The starting design is a 65-residue minibinder against shikimate kinase from Leucobacter luti.

Target sequence: MRLPDRAVVFVGPMAAGKTSLGKRVAKELGVPFVDTDAVFVRQHGQIAEFFTTHGEAEFRRIEAEVIAAELAVPGGRIVALGGGAVLRESTRELLAGHPVVLLMTTQEAVLRTANLARRPLLRDDPEAWGRILAERKPLYDEVADVTYRTDRATKEQLARRVAQWARSFGKKSAPQPGAEAATPPNRSES

Starting sequence: MESIDSKLFKKLIRLATEAAKLLAELESMGSGNSSKSPSGSTPEEIAEELKELEEDIKFIVMLIN

Predicted complex (target, then binder):
Amino acid sequence: MRLPDRAVVFVGPMAAGKTSLGKRVAKELGVPFVDTDAVFVRQHGQIAEFFTTHGEAEFRRIEAEVIAAELAVPGGRIVALGGGAVLRESTRELLAGHPVVLLMTTQEAVLRTANLARRPLLRDDPEAWGRILAERKPLYDEVADVTYRTDRATKEQLARRVAQWARSFGKKSAPQPGAEAATPPNRSES
Amino acid sequence: MESIDSKLFKKLIRLATEAAKLLAELESMGSGNSSKSPSGSTPEEIAEELKELEEDIKFIVMLIN
């Protein structure tokens, strides 16, 4: 069974399930999983504190550096990005070289989630999530190679579908050579 | 005309400022001056308010991150 030969990148809004689904897909494929927000936290401390101390612009600059470093690692992996990572043009340019999965949900599904619905921000302004998505959606659509809704299927069902897509996408984006020898490639030719 | 991200960032700063005030209040009580702040809150009450405020801050960051 063929594995991805480069990072498969997950993008999408907050609450779309990038981390939970990304971990399941990575396990299904037998590849590492990386959450770039977790990498940021390990290297620079808590994101909330960084935002309040240094501001959004500095966060986005460092975020882009973290992402670039993770995407430079060779081999198959699942890499989940923060929801706003696509705001940076240089990040979108890097994503053109990778299989990109957009995970999507709806404002309605977010508001049905009990622990999210009780947050004062969303009780007071239930459309805040949707407005942020509307600003970012053209950028998500720009980078995405495939889109999955996470509000209509179990994470188990979606993980199988995404894993299958990732195996097939690598096959389509790296055409199987009829021009190479009929025997499988091996290291003895290097 | 501010973007939603800019309005949320301003709210984030206001909440962070309030959290810093609560932390300072809690530290002043740990010096042994009083079991209650000037406002009458106990250390446990201040810690609970701080926890809720920090969760709201994290949520805003998750939203705009």
């Amino acid at each position: 069974m063929r594995l991805p030969d480069r990072a498969v990148v997950f993008v999408g809004p907050m609450a779309a399930g990038k981390t939970s689904l990304g971990k399941r897909v990575a396990k299904e494929l037998g590849v590492p999983f990386v959450d770039t927000d977790a990498v940021f936290v390990r290297q620079h401390g808590q994101i909330a504190e960084f935002f309040t101390t240094h501001g959004e612009a500095e966060f986005r600059r460092i975020e882009a550096e973290v992402i670039a470093a993770e995407l430079a690692v060779p081999g198959g992996r699942i890499v989940a990005l923060g929801g706003g990572a696509v705001l940076r043009e240089s990040t979108r340019e890097l994503l053109a070289g990778h299989p990109v999965v957009l995970l999507m949900t709806t404002q309605e599904a977010v508001l049905r989630t009990a622990n999210l619905a009780r947050r004062p921000l969303l009780r007071d302004d239930p459309e805040a999530w949707g407005r942020i998505l509307a600003e970012r959606k053209p950028l998500y659509d720009e980078v995405a190679d495939v889109t999955y809704r996470t509000d209509r299927a179990t994470k188990e069902q979606l993980a199988r579908r995404v894993a299958q897509w990732a195996r097939s996408f690598g096959k389509k984006s790296a055409p199987q050579p009829g021009a190479e020898a009929a025997t499988p490639p091996n290291r003895s030719e290097s | 005309m501010e973007s939603i991200d800019s309005k949320l960032f301003k709210k984030l700063i206001r909440l962070a400022t309030e959290a810093a005030k609560l932390l300072a209040e809690l530290e002043s009580m740990g010096s042994g001056n009083s079991s209650k702040s000037p406002s009458g809150s106990t250390p446990e009450e201040i810690a609970e308010e701080l926890k809720e405020l920090e969760e709201d801050i994290k949520f805003i960051v998750m939203l705009i991150n």

Two helices meet the target. On helix 1, binder Leu8 rests against target Leu121 and Ile132, while binder Phe9, Leu12 and Ala16 cover target Phe51 and Thr52. On helix 2, binder Phe59 and Leu63 fill a hydrophobic patch around target Met14, and binder Glu55 and Asp56 form salt bridges with target Arg119. All structures and outcomes here are computed, with nothing measured at the bench.

## Mutant 1

With L8P/A16I, predicted affinity falls. In the parent, Leu8 and Ala16 hold helix 1 against target Leu121, Ile132 and Thr52, but the mutant cannot be placed reliably. Proline may distort the helix, and isoleucine may crowd target Thr52.

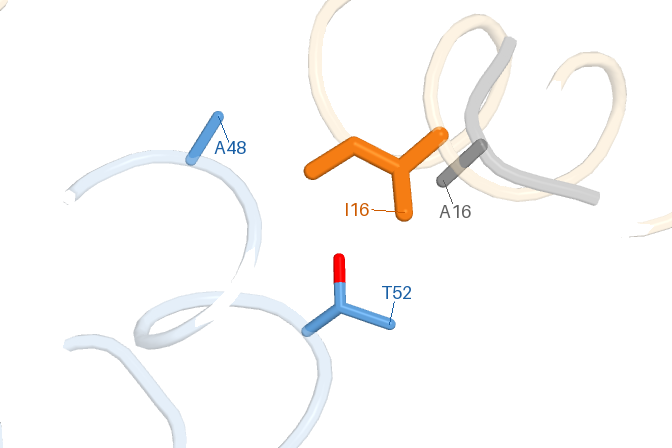
A16I beside target Ala48 and Thr52, with the old side chain gray, the new one orange and target residues blue. Each close-up shows one of several predicted models, with close polar atoms joined by dashes; a bond that most other predictions lack is treated as absent in the text.

## Mutant 2

E55Y/I60V lowers predicted affinity. Tyrosine lacks the charge that pairs binder Glu55 with target Arg119, while binder Ile60 only grazes target Leu121 to begin with. No dependable pose emerges, so the cause stays uncertain.

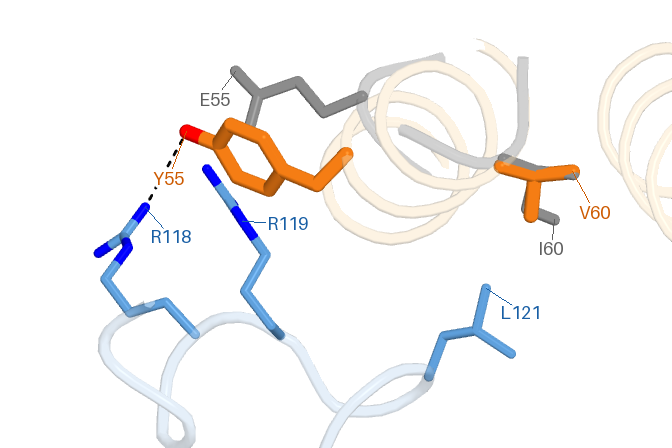
E55Y and I60V near target Arg118, Arg119 and Leu121.

## Mutant 3

K51E/N65S raises predicted affinity and becomes the parent. Binder position 51 has no lasting target contact before or after, which points to the C-terminus. There, Ser65 gives up the asparagine's hydrogen bonds to target Asp37 and Gly83, keeps contact with target Phe59 and Gly84, and adds packing against target Phe51 and a backbone hydrogen bond to target Arg60. The smaller residue may seat the chain end better. Elsewhere, binder Lys11 reaches target Leu121, and binder Lys7 pairs with target Asp125 while approaching the like-charged Arg131.

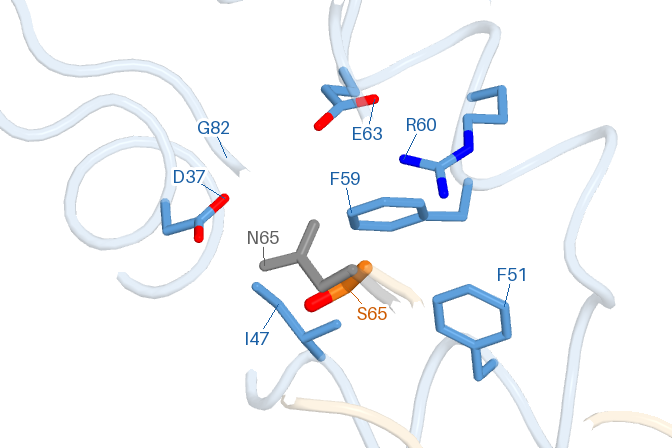
N65S among target Asp37, Phe51, Phe59 and Arg60.

## Mutant 4

L12F/L63M leaves predicted affinity about level, and the parent stays. Binder Phe12 covers target Phe51 and Thr52 as leucine does. Binder Met63 retains target Met14, Trp129 and Ile132 and also reaches Leu121 and Ala128. Both sites seem to tolerate these hydrophobic replacements, without evident gain from the extra reach.

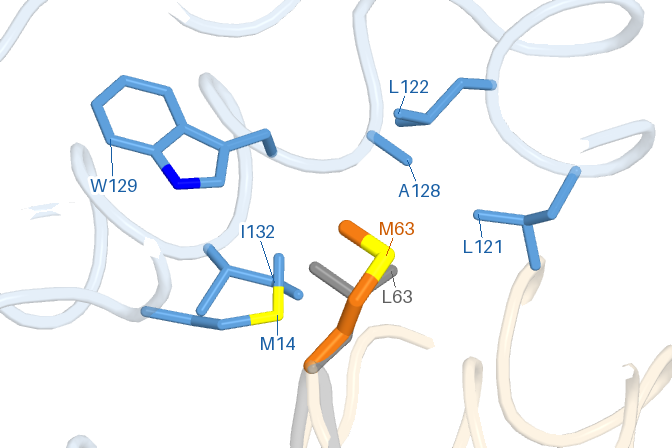
L63M with target Met14, Leu121, Ala128, Trp129 and Ile132.

## Mutant 5

Under S3T/I4A/D5N, predicted affinity rises, and all three substitutions carry forward. Binder Asp5 sits near the similarly negative target Glu135, whereas neutral Asn5 hydrogen-bonds to target Glu56 and Arg136. Binder Ala4 stays against target Arg131 and gains a backbone hydrogen bond to Glu135, which binder position 3 still only brushes. Binder Lys7 leaves target Asp125 and Arg131. Relief of charge repulsion is a plausible contributor, though no substitution is tested alone.

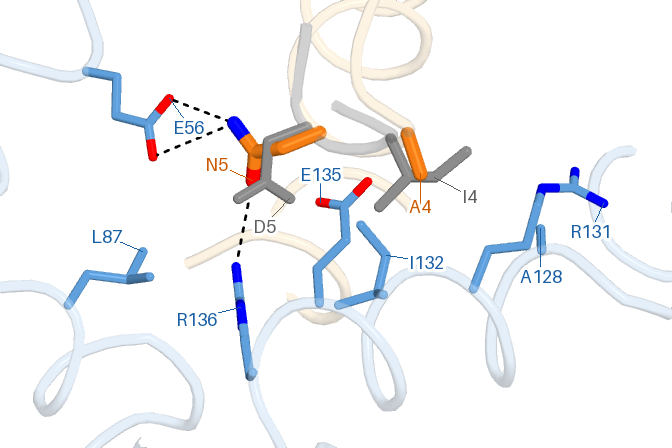
D5N and I4A near target Glu56, Arg131, Glu135 and Arg136.

## Mutant 6

L8I/L12Q/E55Q brings a fall in predicted affinity. Binder Ile8 keeps the leucine's partners, but Gln12 trades packing against target Phe51 and Thr52 for hydrogen bonds to Thr52 and the Ala48 backbone. Binder Gln55 loses the salt bridge to target Arg119, and binder Ala16 leaves target Thr52. The new hydrogen bonds, and some added packing elsewhere, apparently do not repay these losses.

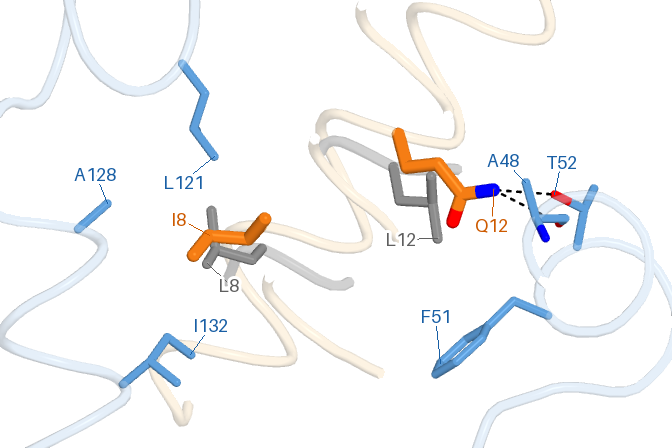
L8I and L12Q with target Ala48, Phe51, Thr52, Leu121 and Ile132.

## Mutant 7

N5K/S65Y sends predicted affinity sharply down. The parent's Asn5 bonds to target Glu56 and Arg136, and its Ser65 tucks in beside target Phe59 and Arg60. The mutant has no reliable placement, but tyrosine may be too bulky for that recess, and lysine may be repelled by target Arg136.

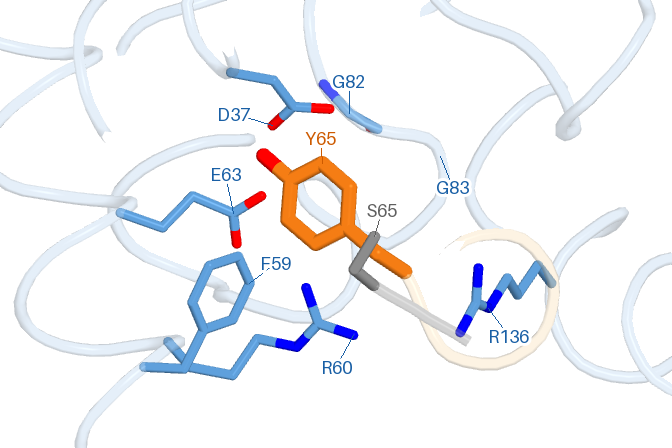
S65Y laid onto the parent's pose, near target Asp37, Phe59, Arg60 and Glu63.

## Mutant 8

For N5K/K58I/V61I, predicted affinity falls steeply. Binder Lys5 forms a salt bridge with target Glu56 but loses the bond to Arg136. Binder Ile58 settles against target Ala48, while binder Ile61 loses the valine's contact with target Ile47. Binder Leu12 and Ala16 both leave the target's Phe51 and Thr52 surface, suggesting that the substitutions together displace helix 1.

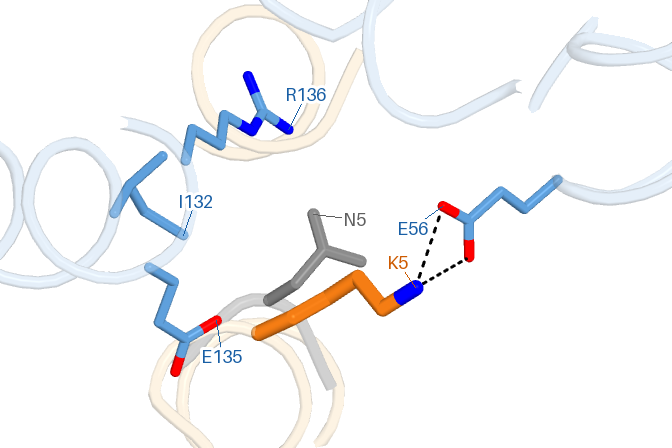
N5K beside target Glu56, Ile132, Glu135 and Arg136.

## Mutant 9

E55L/I57Q/L63E causes a large drop in predicted affinity. No trustworthy pose remains. Binder Leu63 normally lies against target Met14, Trp129 and Ile132, where burying a carboxylate is probably costly. Binder Leu55 also cannot form the salt bridge to target Arg119, while binder Ile57 has little contact to lose.

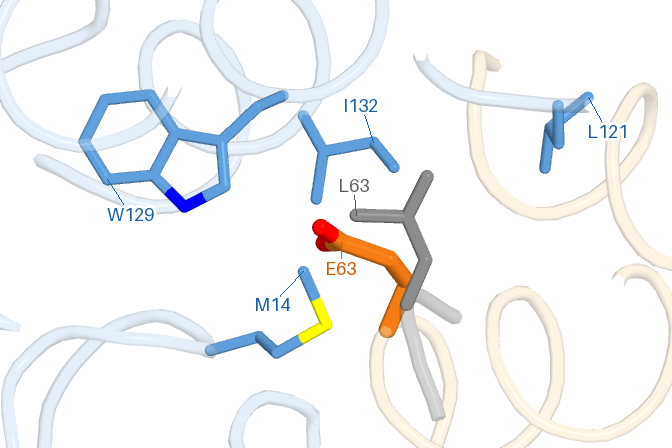
L63E among target Met14, Leu121, Trp129 and Ile132.

## Mutant 10

With A4N/V61G, predicted affinity falls far below the parent's. Binder Asn4 adds hydrogen bonds to target Arg131 and Glu135, but binder Gly61 hardly reaches target Ile47, Ala48 and Phe51, which valine covers. Binder Phe59 also loses target Leu116. Lost packing and glycine's tendency to loosen helices may outweigh the polar gains.

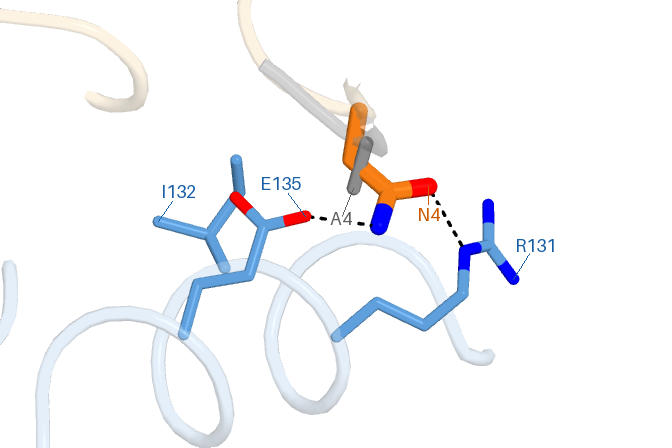
A4N next to target Arg131, Ile132 and Glu135.

## Mutant 11

L8I/A16N reduces predicted affinity. Binder Ile8 holds target Ile132 but loses Leu121. Binder Asn16 adds a hydrogen bond to target Thr52, yet binder Leu12 leaves that residue and binder Asn5 loses its bond to target Glu56. Both mutants containing L8I fare worse, hinting that a β-branched side chain fits less well, though each has other substitutions.

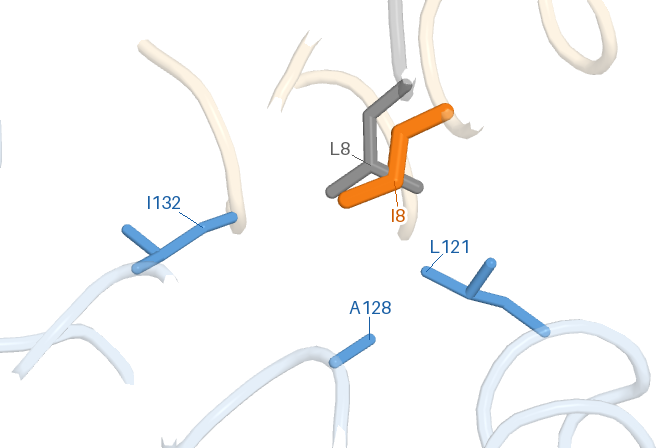
L8I near target Leu121, Ala128 and Ile132.

## Mutant 12

After A4Y/E55D/L63I, predicted affinity falls. Binder Tyr4 gains packing against target Ala128 and Ile132 and a hydrogen bond to Asp125. The shorter binder Asp55 pairs with target Arg118 instead of Arg119. Binder Ile63 gains a backbone hydrogen bond to target Arg136 but loses Trp129. The surrendered contacts may matter more than the new ones.

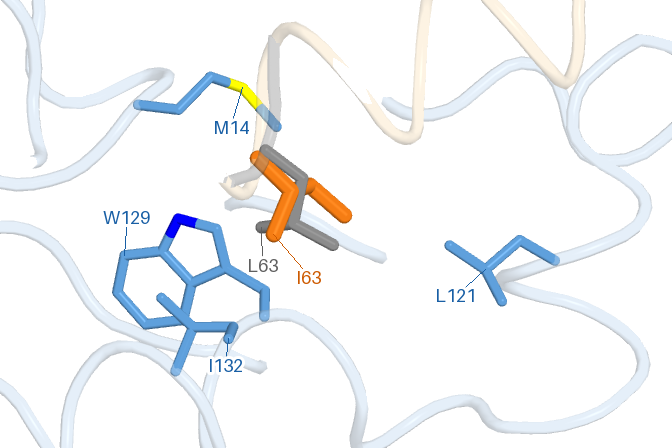
L63I with target Met14, Leu121, Trp129 and Ile132.

## Mutant 13

E55G/V61A lifts predicted affinity, making this mutant the parent. Binder Gly55 replaces the salt bridge to target Arg119 with a backbone hydrogen bond. Binder Ala61 keeps target Ala48 and Phe51 but releases Ile47, which binder Ser65 now touches, and binder Leu12 loses target Thr52. The contacts do not clearly explain the gain. Smaller residues may let helix 2 settle, with alanine's methyl group preserving packing that glycine at 61 cannot supply.

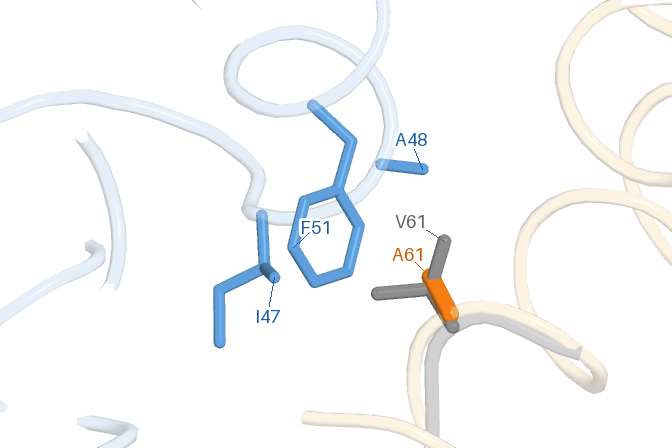
V61A facing target Ile47, Ala48 and Phe51.

## Mutant 14

L8H/K58H cuts predicted affinity heavily. Binder His8 keeps target Ile132 but exchanges Leu121 for Ala128, and binder His58 finds no stable partner. On helix 2, binder Gly55 and Asp56 lose their bonds to target Arg119, and binder Phe59 loses target Leu116. A polar ring at position 8 may unsettle the hydrophobic patch that both helices share.

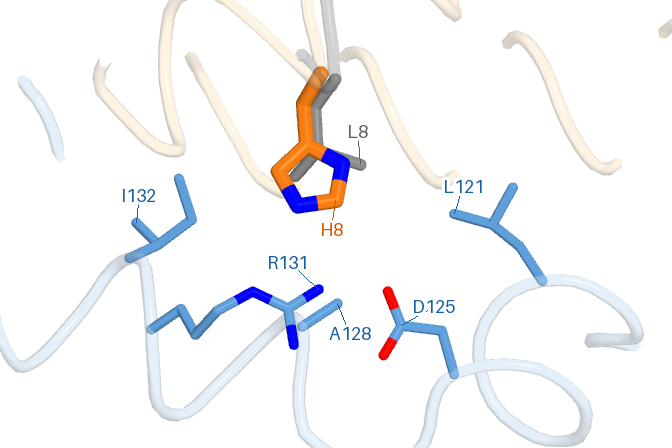
L8H beside target Leu121, Ala128 and Ile132.

## Mutant 15

With A4E/F9N/L63Y, predicted affinity plunges. The complex is too uncertain for contacts to be read. Binder Asn9 removes the aromatic ring that covers target Phe51, Gly55 and Glu56. Binder Tyr63 may overfill the leucine's site by target Trp129, and binder Glu4 may repel target Glu135.

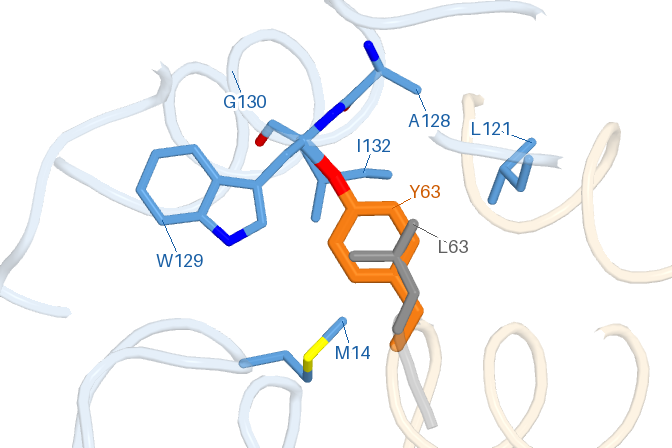
L63Y among target Met14, Leu121, Trp129 and Ile132.

## Mutant 16

A16N/F59E/I64E produces a steep fall in predicted affinity. In the parent, Phe59 lies among target Met14, Leu116, Arg119, Leu121 and Leu122, while binder Ile64 and Ala16 touch target Phe51 and Thr52, respectively. The mutant has no credible pose, plausibly because charges replace two hydrophobic anchors.

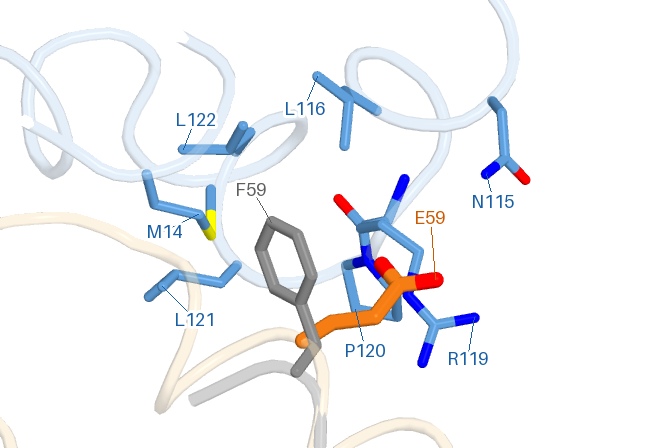
F59E laid onto the parent's pose, near target Met14, Leu116, Arg119, Leu121 and Leu122.

## The final design

The best design is mutant 13, which carries S3T/I4A/D5N/K51E/E55G/V61A/N65S. Its predicted affinity is far above that of the start, and its interface is modelled with confidence.

Final sequence: METANSKLFKKLIRLATEAAKLLAELESMGSGNSSKSPSGSTPEEIAEELEELEGDIKFIAMLIS

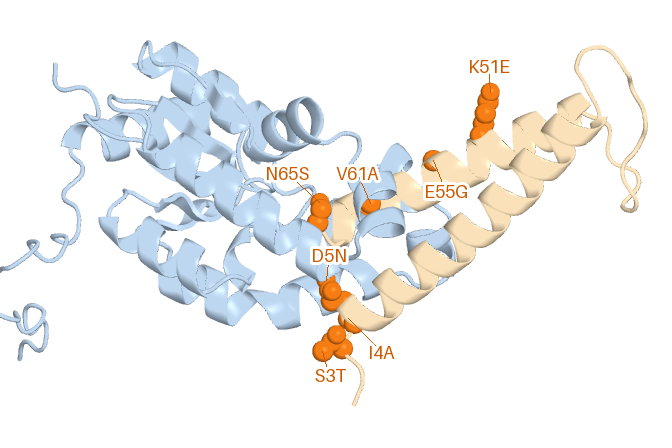
The final complex, with the target pale blue, the binder pale orange and side chains that differ from the start as orange spheres.

## What the target wants

Since substitutions always come in groups, preferences at single positions are inferences. The predictions favor hydrophobic anchors on the binder: Leu8 against target Leu121 and Ile132, Phe59 in the patch around target Met14, and leucine or methionine at 63 by target Trp129. Binder Phe9, Ile64 and leucine or phenylalanine at 12 cover target Phe51.

Around these anchors, the predictions favor small or neutral binder residues: Ala4 and Asn5 by target Glu135 and Arg136, Ala61 against target Ala48, and Ser65 by target Arg60 and Gly84. Target Arg119 is well served by binder Asp56 and the backbone of Gly55.

They disfavor charged or polar replacements for the anchors, proline or isoleucine at binder position 8, lysine at 5, glycine or isoleucine at 61, and a bulky ring at 65. Extra hydrogen bonds seldom raise predicted affinity when hydrophobic packing is lost in exchange.